# A nanobody against VP2494, side chain by side chain

Our starting design is a nanobody that sits across a patch of strands and a neighboring helix on the bacterial UPF0231 protein VP2494. Every structure and binding outcome we discuss comes from computation, with nothing measured.

Target: MEFEFIRNTLMGEYYVKCSMGHEIVGRWLQEEIGKDPTMIAQVEALIDKAFSLPSQEHTLTGTEISLMIQGDEVLVQENALSHDYDVEMESEFDFYDAESTASCGIEDFVALIEQWKDFLNI

Starting nanobody: QVQLVESGGGLVQAGDSLRLACAASGIISFILAMGWFRQAPGKEREYIARIETLGDKTYYADSVKGRYTISRDNAKNTAYLQMNSLKPEDTANYYCAARVIYTSGGPRHEDVYWGQGTQVTVSS

Computed backbone of the complex, before any changes:
Amino acid sequence: MEFEFIRNTLMGEYYVKCSMGHEIVGRWLQEEIGKDPTMIAQVEALIDKAFSLPSQEHTLTGTEISLMIQGDEVLVQENALSHDYDVEMESEFDFYDAESTASCGIEDFVALIEQWKDFLNI
Amino acid sequence: QVQLVESGGGLVQAGDSLRLACAASGIISFILAMGWFRQAPGKEREYIARIETLGDKTYYADSVKGRYTISRDNAKNTAYLQMNSLKPEDTANYYCAARVIYTSGGPRHEDVYWGQGTQVTVSS
């Protein structure tokens, strides 16, 4: 997983870009975590729990995008659709696209969070 | 290379209950979902139920809603299908499937793995 942080100094805005197949990780970081030190601390606490208890599932539920860590793997996934009436077709089972879910190794994820904090000067 | 092994099939009478298990093994990056399908002789394969790993969200086909319950045990990489109030029309080969995601070393990659099936026969 590769990533880039972009600051728009004119507008005071920032953007997170992740490599192909990890676009939702960048969305999650930008939209669910942002610059909020409390949210960043929660992510770091989740990482610490995952290292301490690697066999357990460790989840941080977001408003639209959630994070789960188990062992040395990290999953980022959009929450279920607000319309819970589909899923009668086997195509639903086969259909998770790159816009809705991604996984990466925990080492890449820790690097992402550390470099995000550096970008934010915190 | 994920392998799925179903168990718990058998012959039962109408009104009985049965619990199927599907154990996943092999090299697994992350299981996104596990699900159950069935196929009766001369019929097309029918989707039954799915459980998503994130949030344990469950989905059911209308034909089994209220009678079947899907669950999972992450520690064993196993999904379960509890089938209650069984009817002769539930007679089929029951297949487990798992959707797995891989992202190591390149672009996102997904595979769907299937078990070999377990027979459920419901006599009247």
């Amino acid at each position: 997983m590769e990533f880039e942080f972009i600051r728009n100094t004119l507008m005071g805005e920032y953007y997170v870009k992740c490599s192909m197949g990890h676009e939702i990780v960048g969305r999650w970081l930008q939209e669910e975590i942002g610059k909020d030190p409390t949210m960043i601390a929660q992510v770091e606490a989740l990482i610490d729990k995952a290292f301490s208890l690697p066999s357990q599932e460790h989840t941080l539920t977001g408003t639209e995008i959630s994070l789960m860590i188990q062992g040395d793997e990290v999953l980022v996934q959009e929450n279920a659709l607000s319309h819970d009436y589909d899923v009668e077709m086997e195509s639903e089972f086969d259909f998770y696209d790159a816009e809705s879910t991604a996984s990466c190794g925990i080492e890449d994820f820790v690097a992402l969070i550390e470099q995000w904090k550096d970008f934010l000067n915190i | 290379q994920v392998q799925l092994v179903e168990s718990g099939g058998g012959l039962v009478q109408a009104g009985d209950s049965l619990r199927l298990a599907c154990a996943a093994s092999g090299i697994i990056s992350f299981i996104l979902a596990m699900g159950w399908f069935r196929q009766a002789p001369g019929k097309e394969r029918e989707y039954i139920a799915r459980i998503e790993t994130l949030g344990d969200k469950t989905y059911y086909a209308d034909s089994v809603k209220g009678r079947y319950t899907i669950s999972r045990d992450n520690a064993k990489n196993t999904a379960y299908l509890q089938m209650n109030s069984l009817k002769p029309e539930d007679t089929a080969n029951y297949y487990c499937a798992a959707r797995v995601i891989y992202t190591s070393g390149g672009p996102r990659h997904e595979d769907v793995y299937w078990g070999q099936g377990t027979q459920v026969t419901v006599s009247s």

Numbering runs sequentially along each chain, without an antibody scheme. The binder's F30 lies on the target's strand residues M68, E73, V74 and L75. Several binder side chains gather around the target's helical F93 and nearby Y96, while framework R72 and N74 engage the target's E57. Each variant is compared with its parent, the best design so far.

## The helix and nearby loops

We begin with K57→R and Y59→V in CDR2, plus R99→L and R108→K in CDR3. K57 grazes the target's A80 and L81, and Y59 has no lasting partner. R99 hydrogen-bonds to the target backbone at F93 and Y96, as R108 does at D97 and T101.

The variant underperforms in silico, and no reliable binding pose emerges. Losing the arginines' hydrogen bonds could be responsible, but we cannot separate the edits.

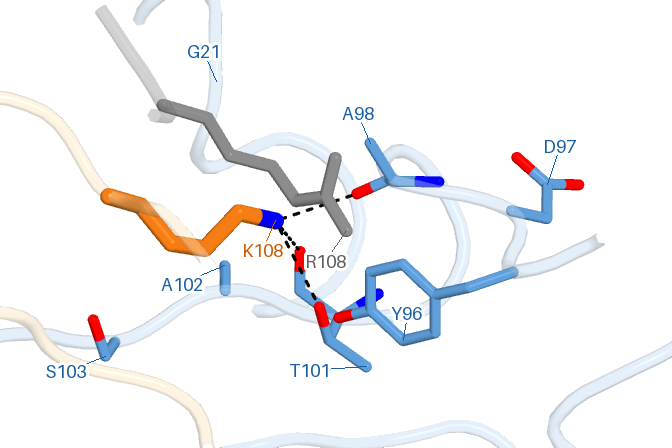
R108→K near the target's D97, A98 and T101, with the old side chain gray, the new one orange and target residues blue. These views use one predicted model apiece and draw its polar contacts as dashes; some don't hold up in repeat predictions, and the text doesn't count them.

Next comes A33→V in CDR1, where alanine touches the target's F93 and Y96. The predicted effect is neutral, so the parent stays. Valine keeps F93 but loses Y96, and contacts gained and lost elsewhere may cancel out.

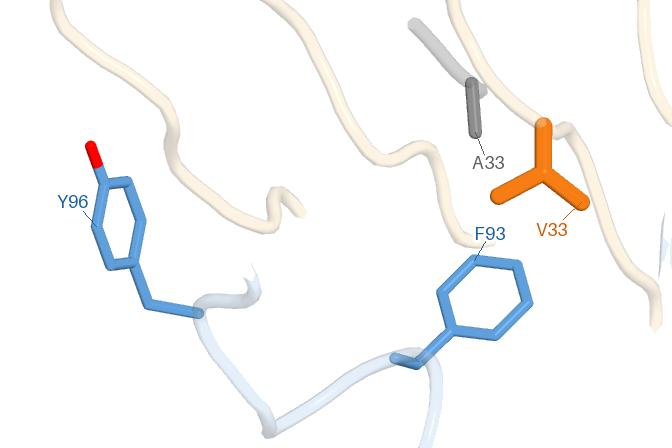
A33→V beside the target's F93 and Y96.

Now pair A33→V, at the same aromatic site, with G55→L in CDR2, where glycine has no regular contact. This variant outperforms the parent in silico and replaces it. L55 reaches the target's N79, and the binder's R50 gains a salt bridge to the target's E92. Since valine alone changes little, leucine probably supplies the gain by covering more surface, perhaps with valine's help.

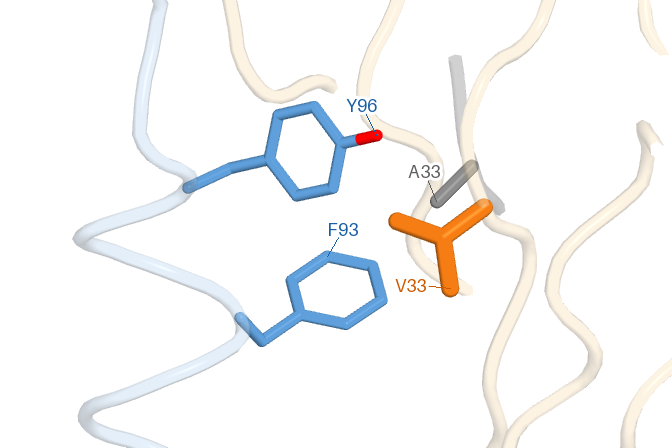
A33→V, in the variant with G55→L, by the target's F93 and Y96.

## The strand face and its rim

In CDR3, T103→R replaces a threonine that hydrogen-bonds to the target's E73. The variant is predicted to bind better and becomes the parent. Arginine forms a salt bridge with E73, and that charge pairing apparently outweighs the loss of R50's bridge to E92.

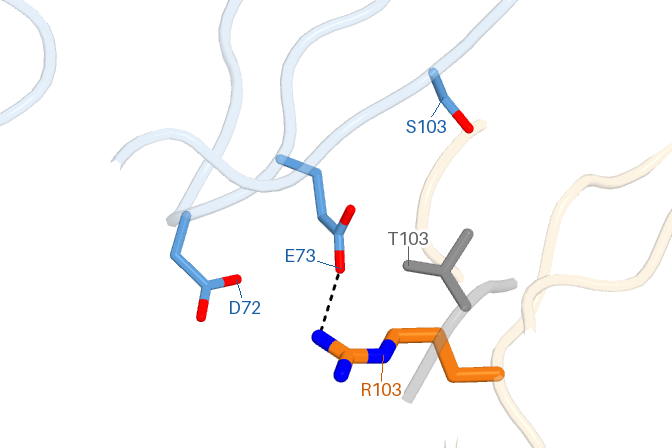
T103→R with the target's D72, E73 and S103.

We then combine F30→I, Y59→V, A97→G and R108→Y. F30 covers the target's strands, and A97 touches its F93. In this parent, Y59 hydrogen-bonds to the target's S82, and R108 pairs with its E73.

The predicted effect is strongly negative. I30 loses V74, V59 loses S82, G97 only brushes F93, and Y108 touches E73 without a salt bridge. Any of these losses could contribute.

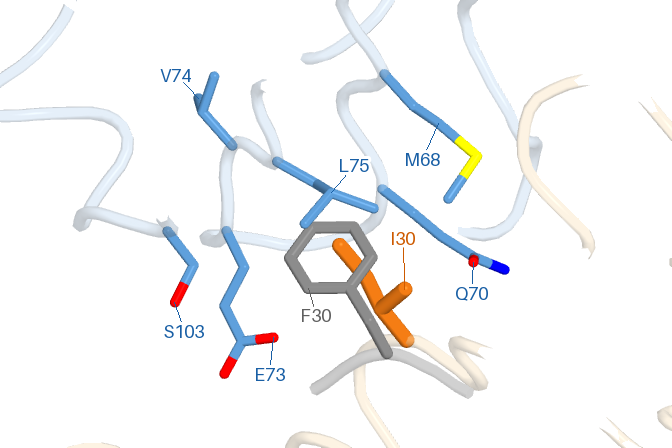
F30→I over the target's M68, E73, V74 and L75.

Consider T53→V and L54→I in CDR2, with E110→L and V112→N in CDR3. T53 skims the target's M68, and L54 rests on S66, M68 and Q77. E110 grazes the target's Y96, and V112 meets F93.

The variant outperforms in silico, and all four edits carry forward. I54 adds the target's L67 and L75, L110 lies against D97, and N112 keeps F93, while V53 remains peripheral. The binder's R50 regains E92. Fuller strand coverage and removal of a negative charge near an acidic surface are plausible reasons, though neither is isolated.

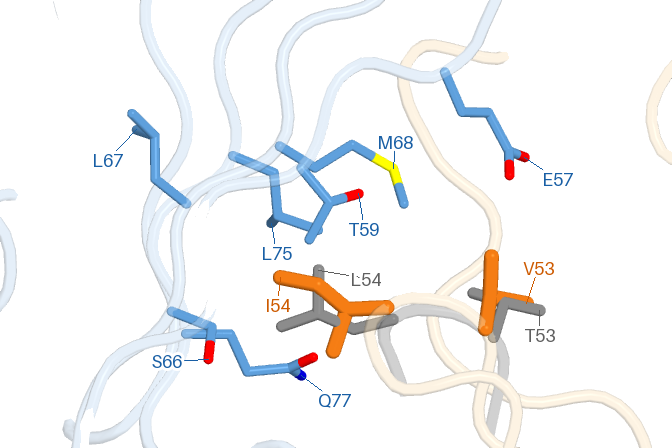
L54→I and T53→V near the target's E57, S66, L67, M68, L75 and Q77.

S104→A changes a CDR3 residue with no persistent target partner. Predicted binding is about the same, and we keep serine. Alanine makes no lasting contact either, so the hydroxyl seems to matter little.

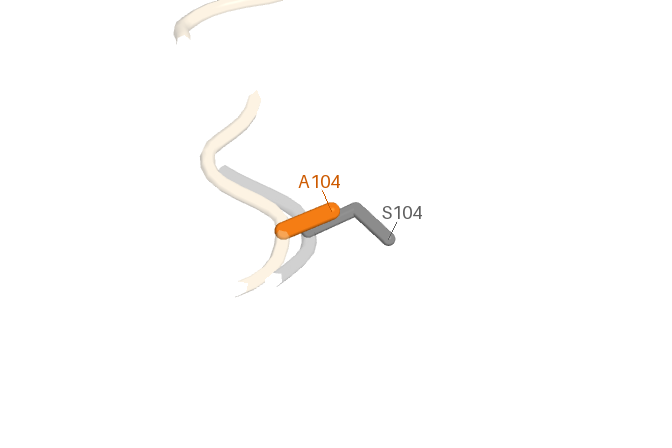
S104→A, with no target residue near enough to draw.

With L55→Y, we return to the CDR2 leucine touching the target's N79. The variant is predicted to bind much worse. Tyrosine still reaches N79, but the binder's F30 loses the target's S103 and R50 loses its E92 bridge. The larger ring may nudge the binder out of position.

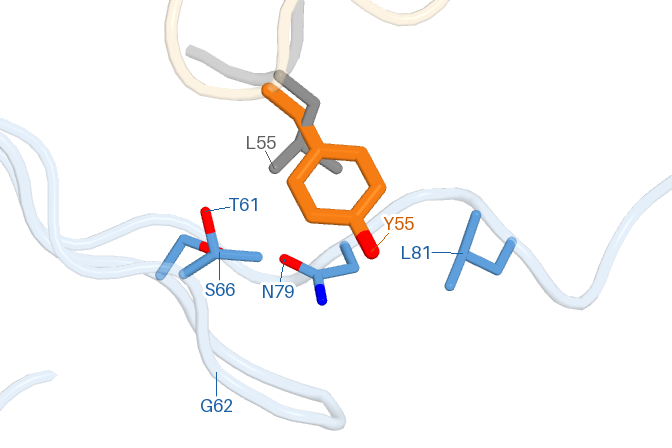
L55→Y among the target's T61, S66, N79 and L81.

## Around the target's aromatic pair

Now take F30→Y, V33→W, A97→Y and R108→K together. F30 sits on the target's strands, V33 touches its F93 and Y96, A97 meets F93, and R108 bridges to E73. This variant underperforms badly in silico, with no dependable pose. Large rings at 33 and 97 could crowd F93, but the other edits may matter as much.

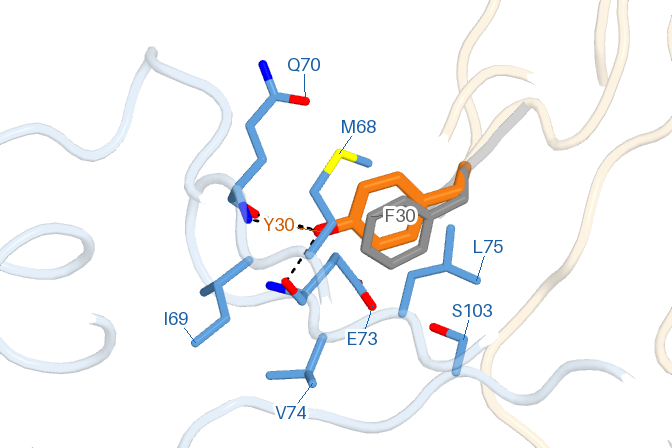
F30→Y beside the target's M68, E73, V74 and L75.

A98→R alters a CDR3 alanine that only brushes the target's F93. The predicted effect is negative. Arginine makes the same faint contact, while the binder's L32 and R50 lose their contacts with the target's T101 and F93, respectively. Its bulk may disturb the loop, though the contacts offer no direct explanation.

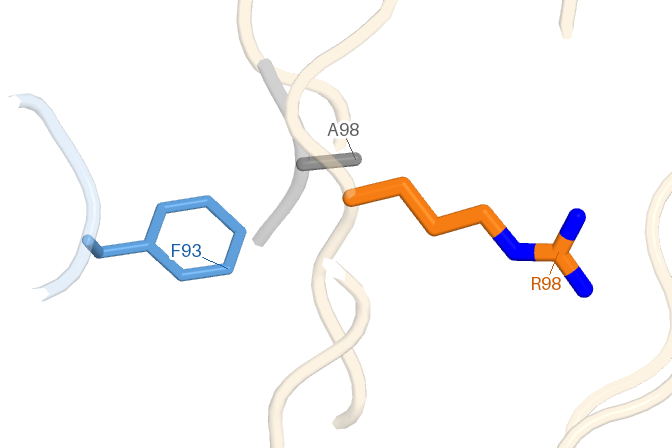
A98→R near the target's F93.

Next are V33→N in CDR1 and I101→K in CDR3. Valine touches the target's F93 and Y96, and isoleucine skims its L75, T101 and S103. The pair is predicted to bind worse. K101 sits more firmly against the target's L75, T101 and A102, but N33 loses F93 and only grazes Y96. Either an amide by the aromatic rings or a charge by L75 could be costly.

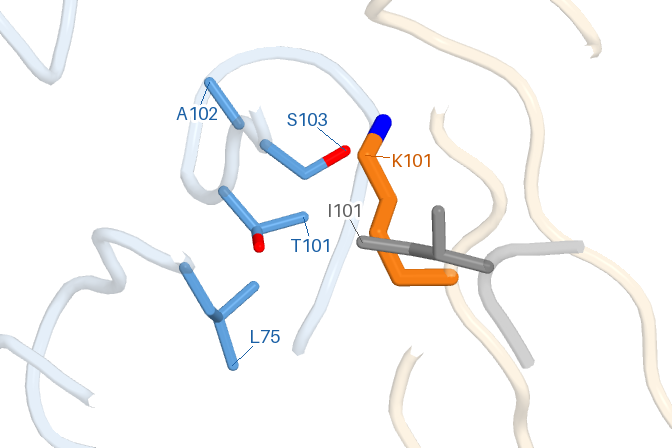
I101→K with the target's L75, T101, A102 and S103.

Within CDR1, we try S29→L and V33→T, whose old side chains touch the target's E73 and its aromatic pair, respectively. In silico, the variant is level with the parent, which stays. L29 keeps E73, and T33 keeps F93 but loses Y96. Threonine's valine-like shape may explain the tolerance.

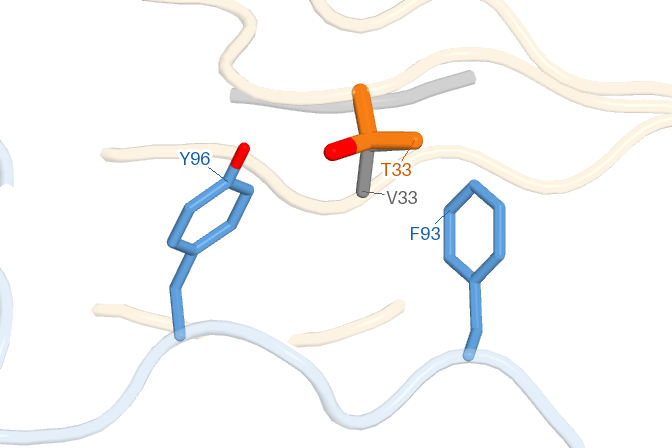
V33→T against the target's F93 and Y96.

## CDR2, CDR3 and the strand contacts

V100→I enlarges a CDR3 side chain that has no stable contact with the target. There is no appreciable predicted effect, and valine stays. Isoleucine also stays clear, so its extra carbon presumably buries nothing useful.

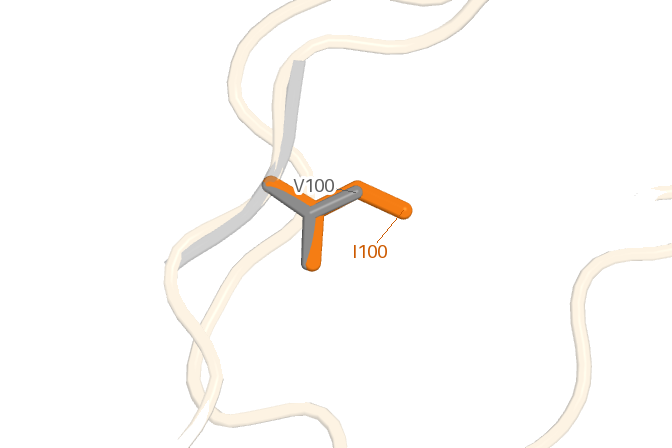
V100→I, with no target residue within drawing distance.

L55→V and N112→H change the CDR2 residue on the target's N79 and a CDR3 residue on its F93. Together they underperform in silico. V55 keeps N79, but H112 loses F93, and the binder's R99 loses its hydrogen bond to the target's Y96 backbone. A looser hold on the aromatic pair may be the cause, although the shorter valine could share the blame.

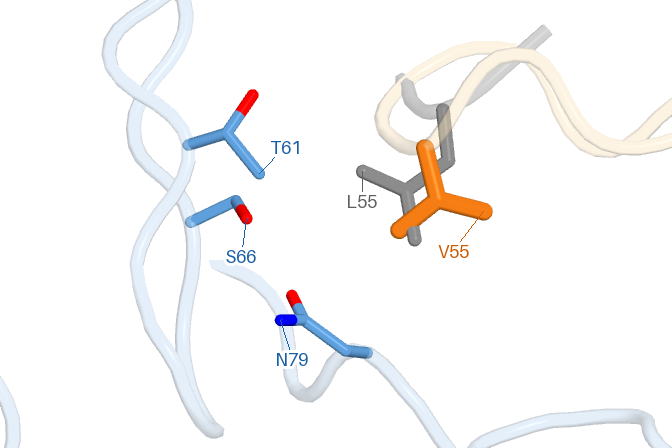
L55→V near the target's T61, S66 and N79.

Then come I54→S and L110→W. I54 spans the target's S66, L67, M68, L75 and Q77, and L110 rests against its D97. The predicted effect is large and negative. Serine offers only a hydrogen bond to Q77, and tryptophan merely grazes D97 and T101. Uncovering the nonpolar strand patch is a likely cost, but we cannot split it from tryptophan's effect.

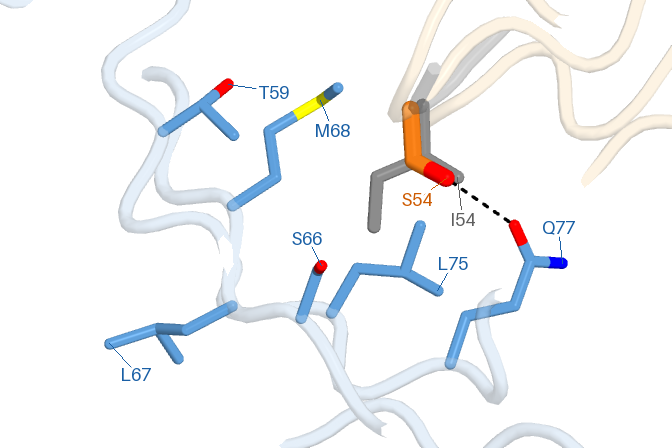
I54→S by the target's S66, L67, M68, L75 and Q77.

F30→Y, on its own, adds a hydroxyl to the CDR1 ring lying on the target's M68, E73, V74, L75 and S103. The variant is predicted to bind far worse. Tyrosine retains only M68 and L75, and the binder's L55 loses the target's N79. The site probably cannot accommodate the hydroxyl without shifting the ring.

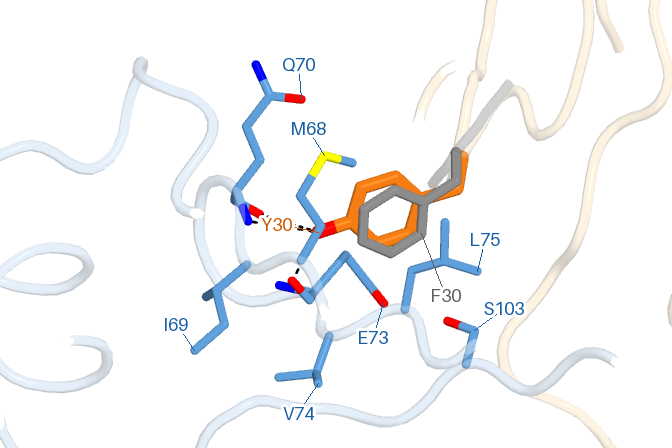
F30→Y on the target's strand face, including M68, E73, V74, L75 and S103.

## What the target wants

The best design carries A33→V, T53→V, L54→I, G55→L, T103→R, E110→L and V112→N. It is predicted to bind far better than the start, with moderate confidence in the modelled interface.

Final nanobody: QVQLVESGGGLVQAGDSLRLACAASGIISFILVMGWFRQAPGKEREYIARIEVILDKTYYADSVKGRYTISRDNAKNTAYLQMNSLKPEDTANYYCAARVIYRSGGPRHLDNYWGQGTQVTVSS

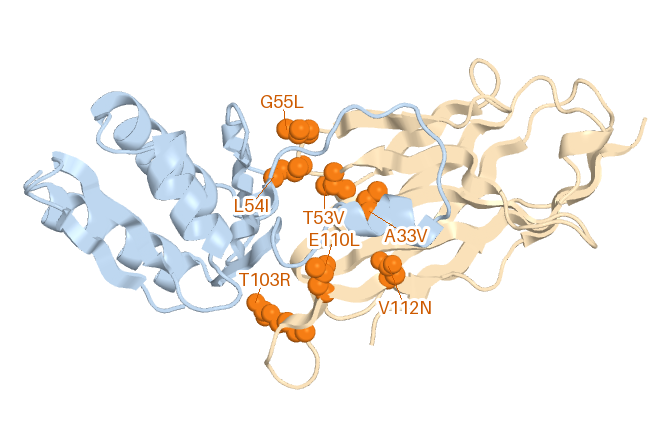
The final complex, with the target pale blue, the binder pale orange and side chains that differ from the start as orange spheres.

The predictions favor nonpolar cover over the target's M68 and L75, supplied by phenylalanine at binder position 30 and an aliphatic side chain such as isoleucine at 54. They favor leucine at 55 beside the target's N79, and positive charge facing its E73, where the binder's R103 and R108 form salt bridges.

Around the target's F93 and Y96, the favored designs keep compact residues at binder positions 33 and 97, with R99 reaching the target backbone. The binder's R50 and R72 pair with the target's E92 and E57, though neither is tested by an edit.

The clearest things to avoid, by these predictions, are tyrosine at binder position 30 or 55 and arginine at 98. Serine at 54, asparagine at 33 and large rings at 33 or 97 are suspect, but appear only alongside other edits. Conservative changes at 100 and 104 offer no predicted gain.